Computed edits to a two-helix minibinder against a HEPN domain-containing protein

The target was a HEPN domain-containing protein from Pseudomonadota, and the sequence used may be only one domain of it. The binder was a 74-residue minibinder. Every structure here was modelled and every outcome computed, so each statement about binding is a prediction, not a measurement.

Target sequence: MSGIPFTNRELRRAWRELSAIAAPSNGVARKNPHRLLLFYAVECGLKAVWLKRQSRDLFDCDDIDDKGHNLRQLLKDLRVGASLSLPENLQLQPVIRNGNDQPRNGGVSILHQAWRYGGECASPTDQDCEDQLQRVLNWIQGELK

Starting binder sequence: SSSEERRRREALEDLEAKQAALRKMRAAIRQLVEEQLEEGKINEEKAEELLEVVEEMMENAFAEAEQEYEAAIS

Predicted complex (target, then binder):
Amino acid sequence: MSGIPFTNRELRRAWRELSAIAAPSNGVARKNPHRLLLFYAVECGLKAVWLKRQSRDLFDCDDIDDKGHNLRQLLKDLRVGASLSLPENLQLQPVIRNGNDQPRNGGVSILHQAWRYGGECASPTDQDCEDQLQRVLNWIQGELK
Amino acid sequence: SSSEERRRREALEDLEAKQAALRKMRAAIRQLVEEQLEEGKINEEKAEELLEVVEEMMENAFAEAEQEYEAAIS
């Protein structure tokens, strides 16, 4: 349901609230639910930064068609440095169909699908992707304050 | 043909697996919200707002899975 516009206020609220629950208790390893929430927190935050730089209040249907869940494109359009870039290629653990390995790869746009469907990132690993998303989230906090 | 029927059957099985995984993910996220409420980290108003965001996320994911299925059998 990528066609519904969201306001700056709605995106910032979602960013704050999702960030809070994406952080597990101290000493507890993140699991895929936390990772998925982290992905969406970063997505909402990046969209809010985009609107702030454009002096706009609505992430509209043209923005949705152009950017969707493509965090790599959002980061590129925001001109963040290479230290905050997300992987161009993700390799998931393969599945076997009809006796053959079925490789699964794609850009960062498949990351939220992997985590919501129980997939596992092989290269970069789940932890690598999570760490990079956390660095982006920290950057977002500086941009939106 | 039989390969076309296999393709359609596999597409339906994939959709059903995705829907089951999404129900589990929705429940897991709801449990995380409940835990934060019980720990006093959020109040009932914030929990309700967060669940609305989560529900919209999950509705979008269900819709995407259905669109992928429709594309696979078209």

The starting design laid two helices against a mostly helical face of the target. On helix 1, E10 and D14 formed salt bridges with the target's R97, K18 and A21 packed on its Y117, and L22 sat against R116 and Y117. Further along, M25 reached N32, P33, L36 and R116, A28 met P33, I29 met L37, L32 met H34, and Q36 lay on I21. On helix 2, L50 packed on E17 and I21, V53 on A14 and L18, E56 on F6, M57 on L18 and Y40, and A61 on R116. E64 paired with R116 and hydrogen-bonded to H69, while E49 lay near E17, a residue of like charge. This design was the first lead, and each trial below was compared with the lead of its moment.

Trial 1 made the edit A61G. A61, on helix 2, packed its small side chain on the target's R116. The edited binder was predicted likely to be on par with the current lead, which was kept. G61 only grazed R116 and Y117, while E49 gained a salt bridge with the target's R13. Alanine has little side chain to lose, which may be why the change mattered so little.

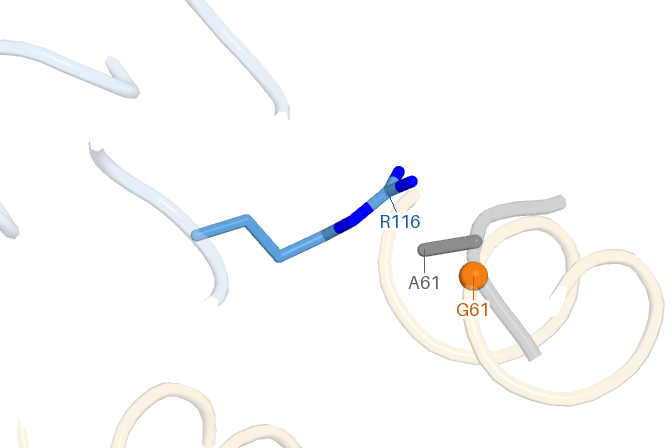
Close-up of A61G beside the target's R116, with the old side chain in gray, the new one in orange and the target's residues in blue. In every panel, a dashed line is a polar contact in that particular model; the discussion ignores those that don't recur across predictions.

Trial 2 made K18D/N60S. K18, on helix 1, packed on the target's Y117; N60, on helix 2, had no steady partner. Predicted affinity for the target fell far below that of the current lead, which stayed in place. D18 still lay against Y117, S60 came only loosely near S2, and E56 lost its packing on F6. Replacing a positive charge with a negative one beside an aromatic ring probably hurt, but the two edits were not separated.

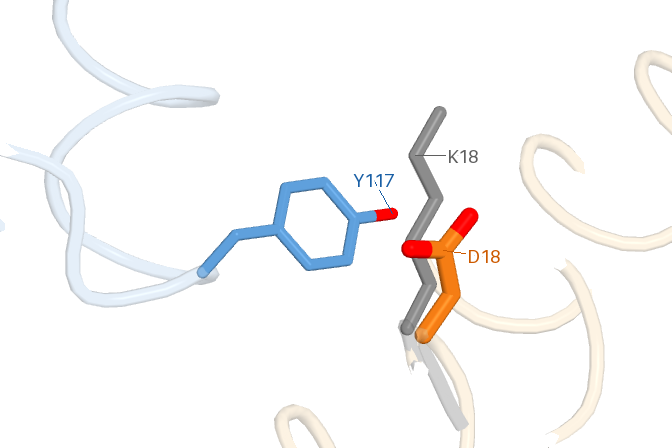
Close-up of K18D beside the target's Y117.

Trial 3 made V53A/A61L, both on helix 2. V53 packed on the target's A14 and L18, and A61 on R116. With both edits made, the binder was predicted to bind the target about equally well, and the current lead was retained. A53 kept only a glancing touch on E17, whereas L61 packed on Y40 as well as R116. I29 gained P33 and M57 gained L37; Q36 exchanged its packing on I21 for a hydrogen bond to the backbone of A20, and E56 lost F6. The larger side chain at 61 may have offset the smaller one at 53.

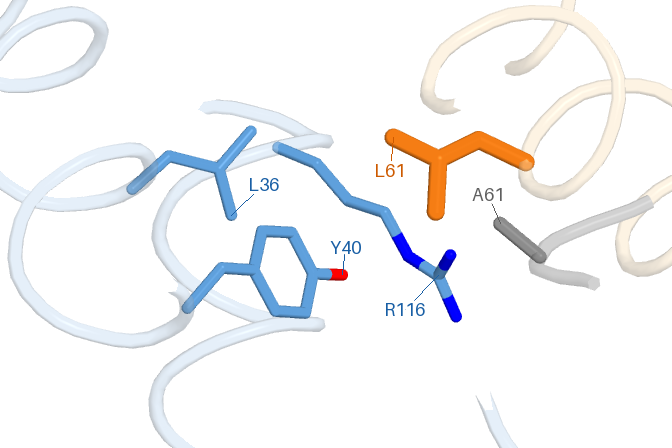
Close-up of A61L beside the target's L36, Y40 and R116.

Trial 4 made A61I alone, again where alanine packed on the target's R116. Computed binding after this edit was better than that of the current lead, so A61I was carried forward. I61 packed on both Y40 and R116. V53 added contacts with R13 and E17, and M57 added L37, although D14 lost its salt bridge with R97, Q36 its packing on I21 and E56 its packing on F6. The likely reason is that a larger nonpolar side chain covered more of the target than alanine could.

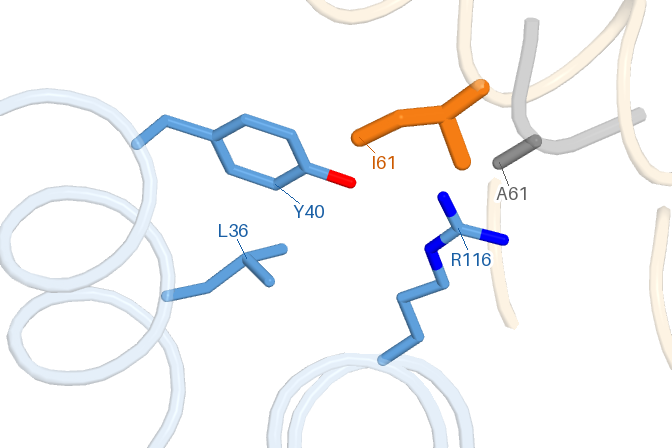
Close-up of A61I beside the target's L36, Y40 and R116.

Trial 5 made N60F. In the new lead, N60 on helix 2 made only slight contact with the target's F6. The edited binder was predicted likely to be on par with the current lead, and the lead did not change. F60 packed on I4 and F6, a plausible match of aromatic and nonpolar groups, yet the added contact brought no predicted gain. The contacts do not explain why.

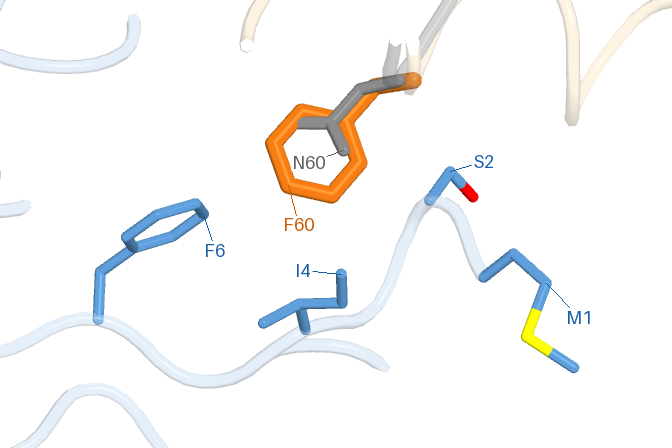
Close-up of N60F beside the target's M1, S2, I4 and F6.

Trial 6 made M25Q/Q36S on helix 1. M25 packed on the target's N32, P33, L36 and R116, while Q36 lightly touched A20, I21 and A23. Predicted affinity for the target fell relative to the current lead, which was kept. Q25 held on to P33 and formed a hydrogen bond to the backbone of W115, but its packing on N32, L36 and R116 was gone. S36 grazed only I21, V33 lost its contact there, and L50 gained L18. A polar side chain probably filled the M25 site less well, though the shorter residue at 36 may have contributed.

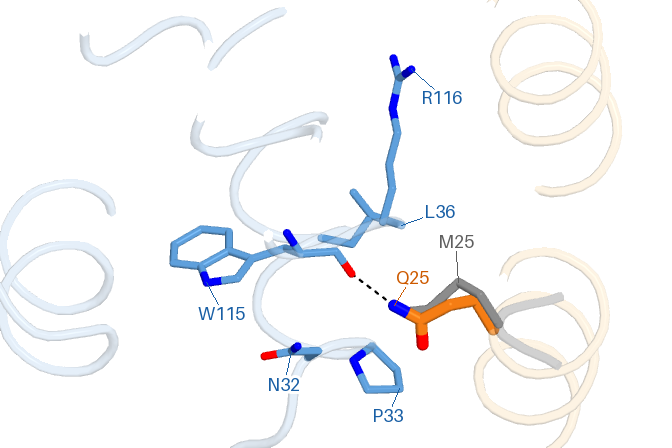
Close-up of M25Q beside the target's N32, P33, L36, W115 and R116.

Trial 7 made L22R/E52R. L22, on helix 1, packed on the target's R116 and Y117; E52, on helix 2, formed a salt bridge with R13. With these edits, the binder was predicted to bind the target far worse, and the current lead stood. Neither new arginine had a steady contact, and the modelled pose shifted. E10 and D14 both engaged R97, but V33 lost I21 and V53 lost R13 and E17. Both arginines put positive charge near target arginines, so repulsion is a likely cause; the share of each edit is unknown.

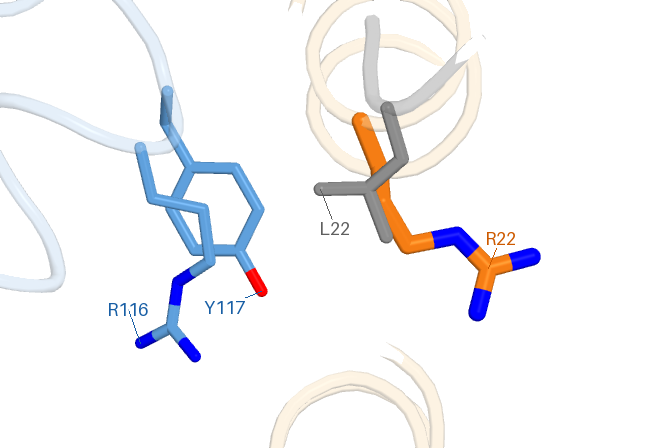
Close-up of L22R beside the target's R116 and Y117.

Trial 8 made Q36R on helix 1, where Q36 had slight contact with the target's A20, I21 and A23. Computed binding after the edit was on par with that of the current lead, which was left unchanged. R36 packed on I21 and formed hydrogen bonds to the backbone of A20, I21 and A23. These are reasonable contacts for a long polar side chain, but perhaps its cost in lost freedom or water contact cancelled their benefit.

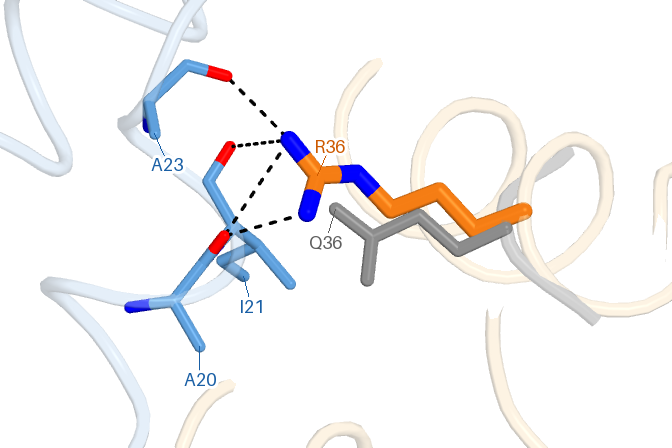
Close-up of Q36R beside the target's A20, I21 and A23.

Trial 9 made L22Y/Q36D on helix 1. L22 packed on the target's R116 and Y117, and Q36 lightly touched A20, I21 and A23. The edited binder was predicted likely to be far looser than the current lead, which remained. Y22 had no steady contact, D36 touched only A20 and I21 in passing, and E64 lost its packing on H69. The bulkier, partly polar tyrosine probably did not fit where leucine had packed, although D36 was changed at the same time.

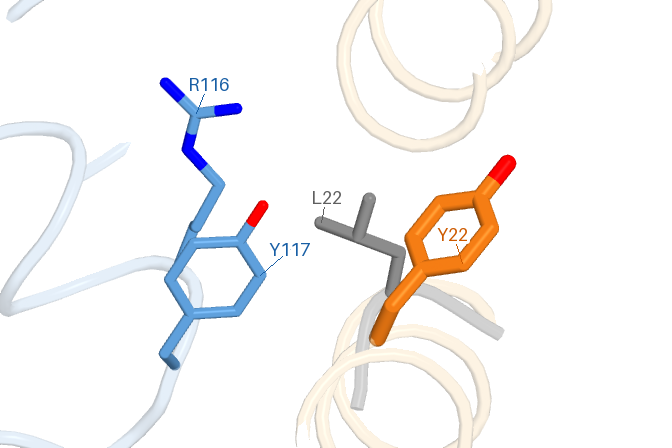
Close-up of L22Y beside the target's R116 and Y117.

Trial 10 made L12A/L50Q. L12, on helix 1, had no steady contact with the target; L50, on helix 2, packed on its E17 and I21. Predicted affinity for the target rose relative to the current lead, and both edits were carried forward. A12 still had no steady contact. Q50 kept the packing on E17 and I21 and added a hydrogen bond to E17, and E49 also came to pack on E17. A polar side chain beside a charged residue is a plausible source of the gain, but the pair was never split, so L12A may have played a part.

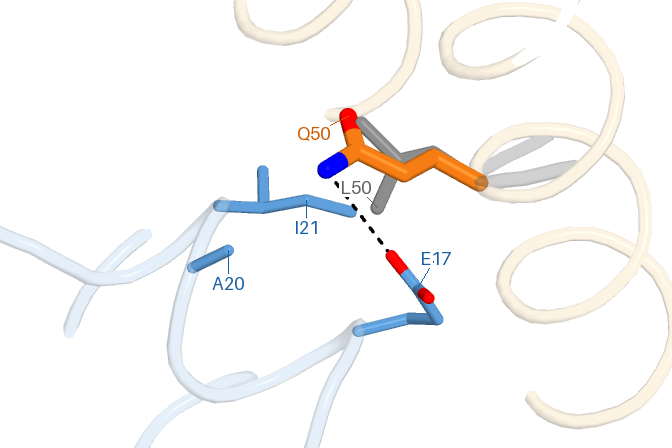
Close-up of L50Q beside the target's E17, A20 and I21.

Trial 11 made E49Q/E52L on helix 2. E49 packed on the target's E17 despite their like charges, and E52 held a salt bridge with R13. With both edits made, the binder was predicted to bind the target about equally well, and the current lead was kept. Q49 made only slight contact with E17, and L52 had no steady contact. Relief of the repulsion at E17 may have balanced the lost salt bridge.

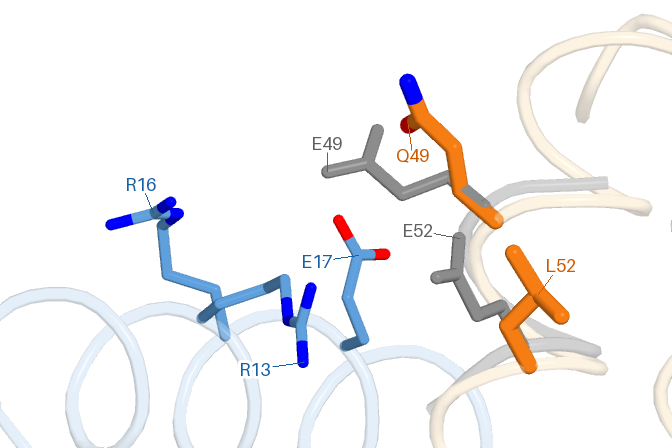
Close-up of E49Q/E52L beside the target's R13, R16 and E17.

Trial 12 made A28E on helix 1, where A28 packed on the target's P33. Computed binding after the edit was on par with that of the current lead, which did not change. E28 also packed on P33. With the same partner kept and no new charged one found, a neutral result is unsurprising.

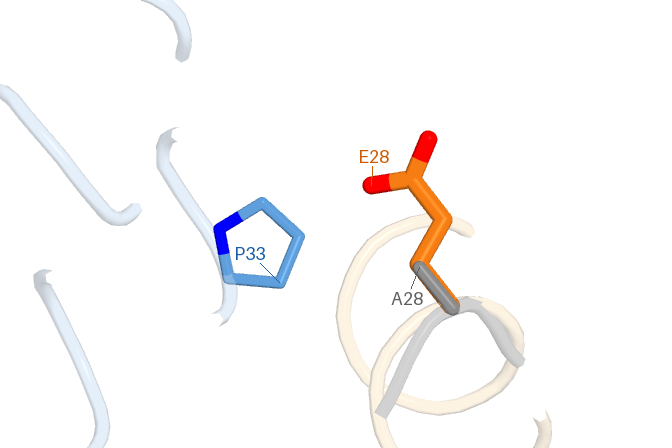
Close-up of A28E beside the target's P33.

Trial 13 made L32F on helix 1. L32 packed on the target's I21 and H34. The edited binder was predicted likely to be on par with the current lead, and the lead was retained. F32 reached P33 and L37 in addition to I21 and H34, but M25 lost N32 and I29 lost P33. The larger ring may simply have taken over contact that its neighbors had supplied.

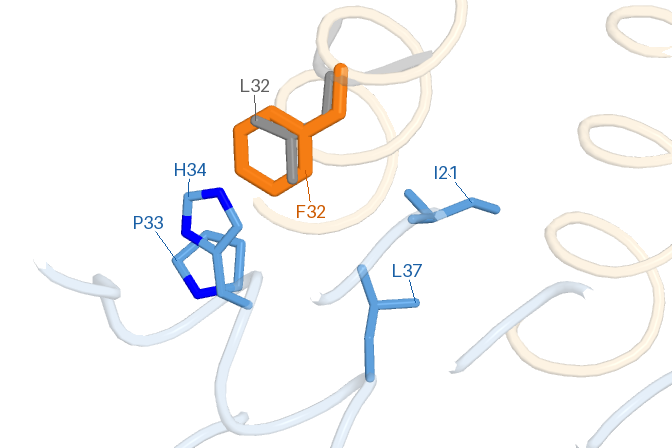
Close-up of L32F beside the target's I21, P33, H34 and L37.

Trial 14 made K18L on helix 1, where K18 packed on the target's Y117. Predicted affinity for the target fell relative to the current lead, which was kept. L18 still packed on Y117, and E68 gained a salt bridge with R116. Since the packing survived, the loss of lysine's positive charge beside the aromatic ring is the likelier reason.

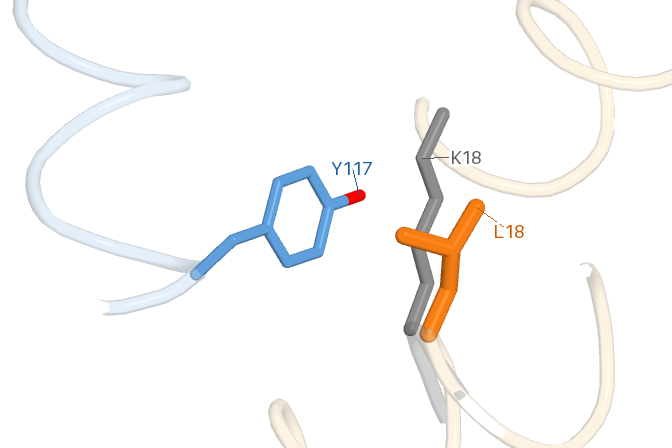
Close-up of K18L beside the target's Y117.

Trial 15 made V53L on helix 2. V53 packed on the target's R13, A14, E17 and L18. With this edit, the binder was predicted to bind the target about equally well, and the current lead stood. L53 kept A14, E17 and L18 but not R13. Around it, E49 lost its packing on E17, E52 its salt bridge with R13, and E64 its hydrogen bond to H69. Extra nonpolar bulk may have compensated for those losses.

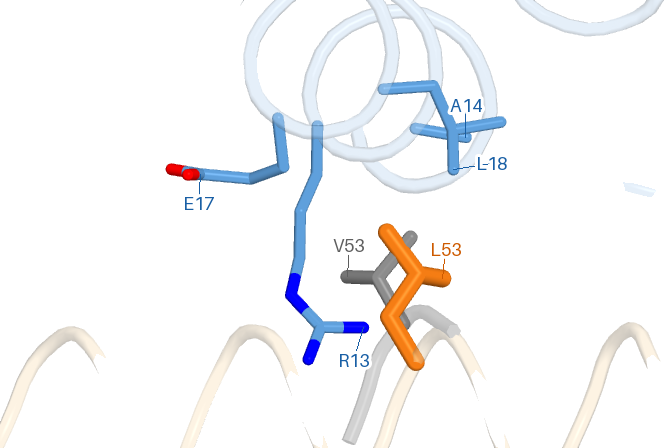
Close-up of V53L beside the target's R13, A14, E17 and L18.

Trial 16 made N60V on helix 2, where N60 lightly touched the target's I4 and F6. Computed binding after the edit was on par with that of the current lead, which was left as it was. V60 had no steady contact. So little was touched before the edit that there was probably little to lose.

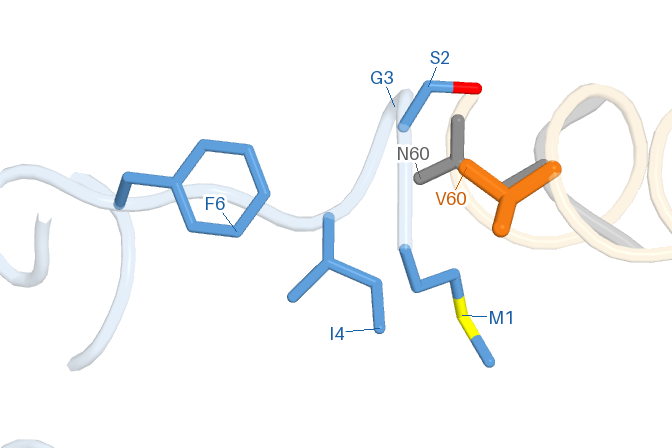
Close-up of N60V beside the target's M1, S2, G3, I4 and F6.

Trial 17 made M57E/E68K on helix 2. M57 packed on the target's L18, L37 and Y40, and E68 hydrogen-bonded to Q113. The edited binder was predicted likely to be far looser than the current lead, which therefore remained. E57 made only passing contact with M1, L18 and Y40, and K68 had no steady contact. E39 gained a hydrogen bond to S25, but I29 lost P33, and the hydrogen bonds from Q50 to E17 and E64 to H69 disappeared. A charged side chain among nonpolar ones is a likely cause, though E68K was not tested apart.

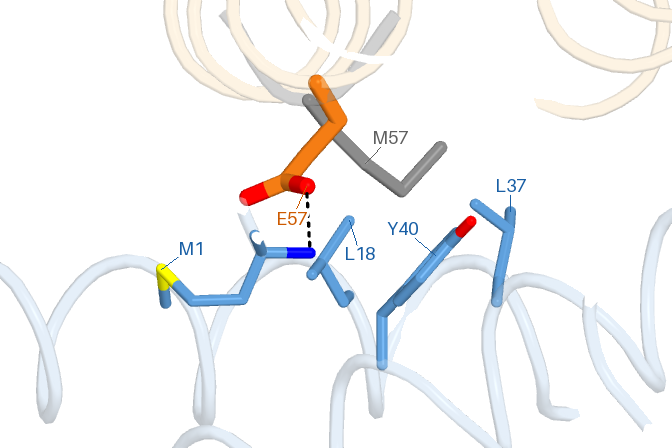
Close-up of M57E beside the target's M1, L18, L37 and Y40.

The overall best was thus the lead from trial 10, which differs from the starting design by L12A, L50Q and A61I. Its predicted binding was far better than that of the start, and its modelled interface was confident.

Final binder sequence: SSSEERRRREAAEDLEAKQAALRKMRAAIRQLVEEQLEEGKINEEKAEEQLEVVEEMMENIFAEAEQEYEAAIS

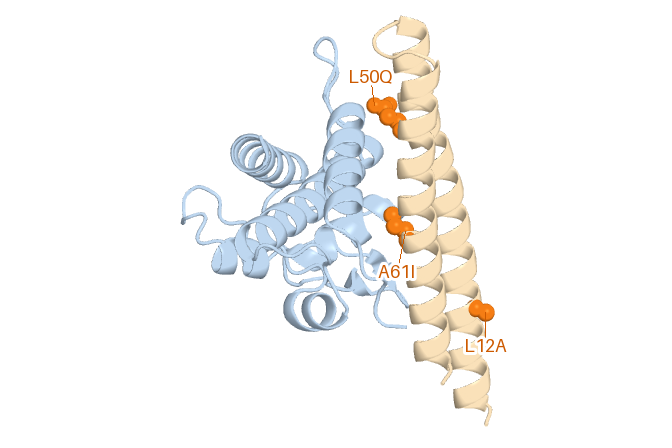
The whole final complex, with the target in pale blue, the binder in pale orange and the side chains that differ from the start as orange spheres.

The predictions favor a binder that fills this target's nonpolar patches and answers its charges. Positions 22, 25 and 57 carry much of the interface and call for nonpolar side chains: leucine at 22 against R116 and Y117, and methionine at 25 and 57 against P33 and L36, and L18, L37 and Y40. Polar or charged replacements there came with predicted losses, always alongside a second edit. Position 18 favors lysine beside Y117; leucine alone was worse, and aspartate was far worse in a paired trial.

Position 61 favors isoleucine, which reaches both Y40 and R116. Glutamine at 50 suits E17 and I21, with the caveat that it arrived together with L12A. Acidic residues suit the target's arginines, as with E10 at R97 and E64 at R116, but the loss of E52's salt bridge with R13 was tolerated when E49 was also neutralized. Positions 28, 32, 53 and 60 accepted the single changes tried, as did 36 with arginine, so new contacts there did not guarantee a predicted gain. The main things to avoid are charge at 57, arginine or tyrosine at 22, and loss of the positive charge at 18.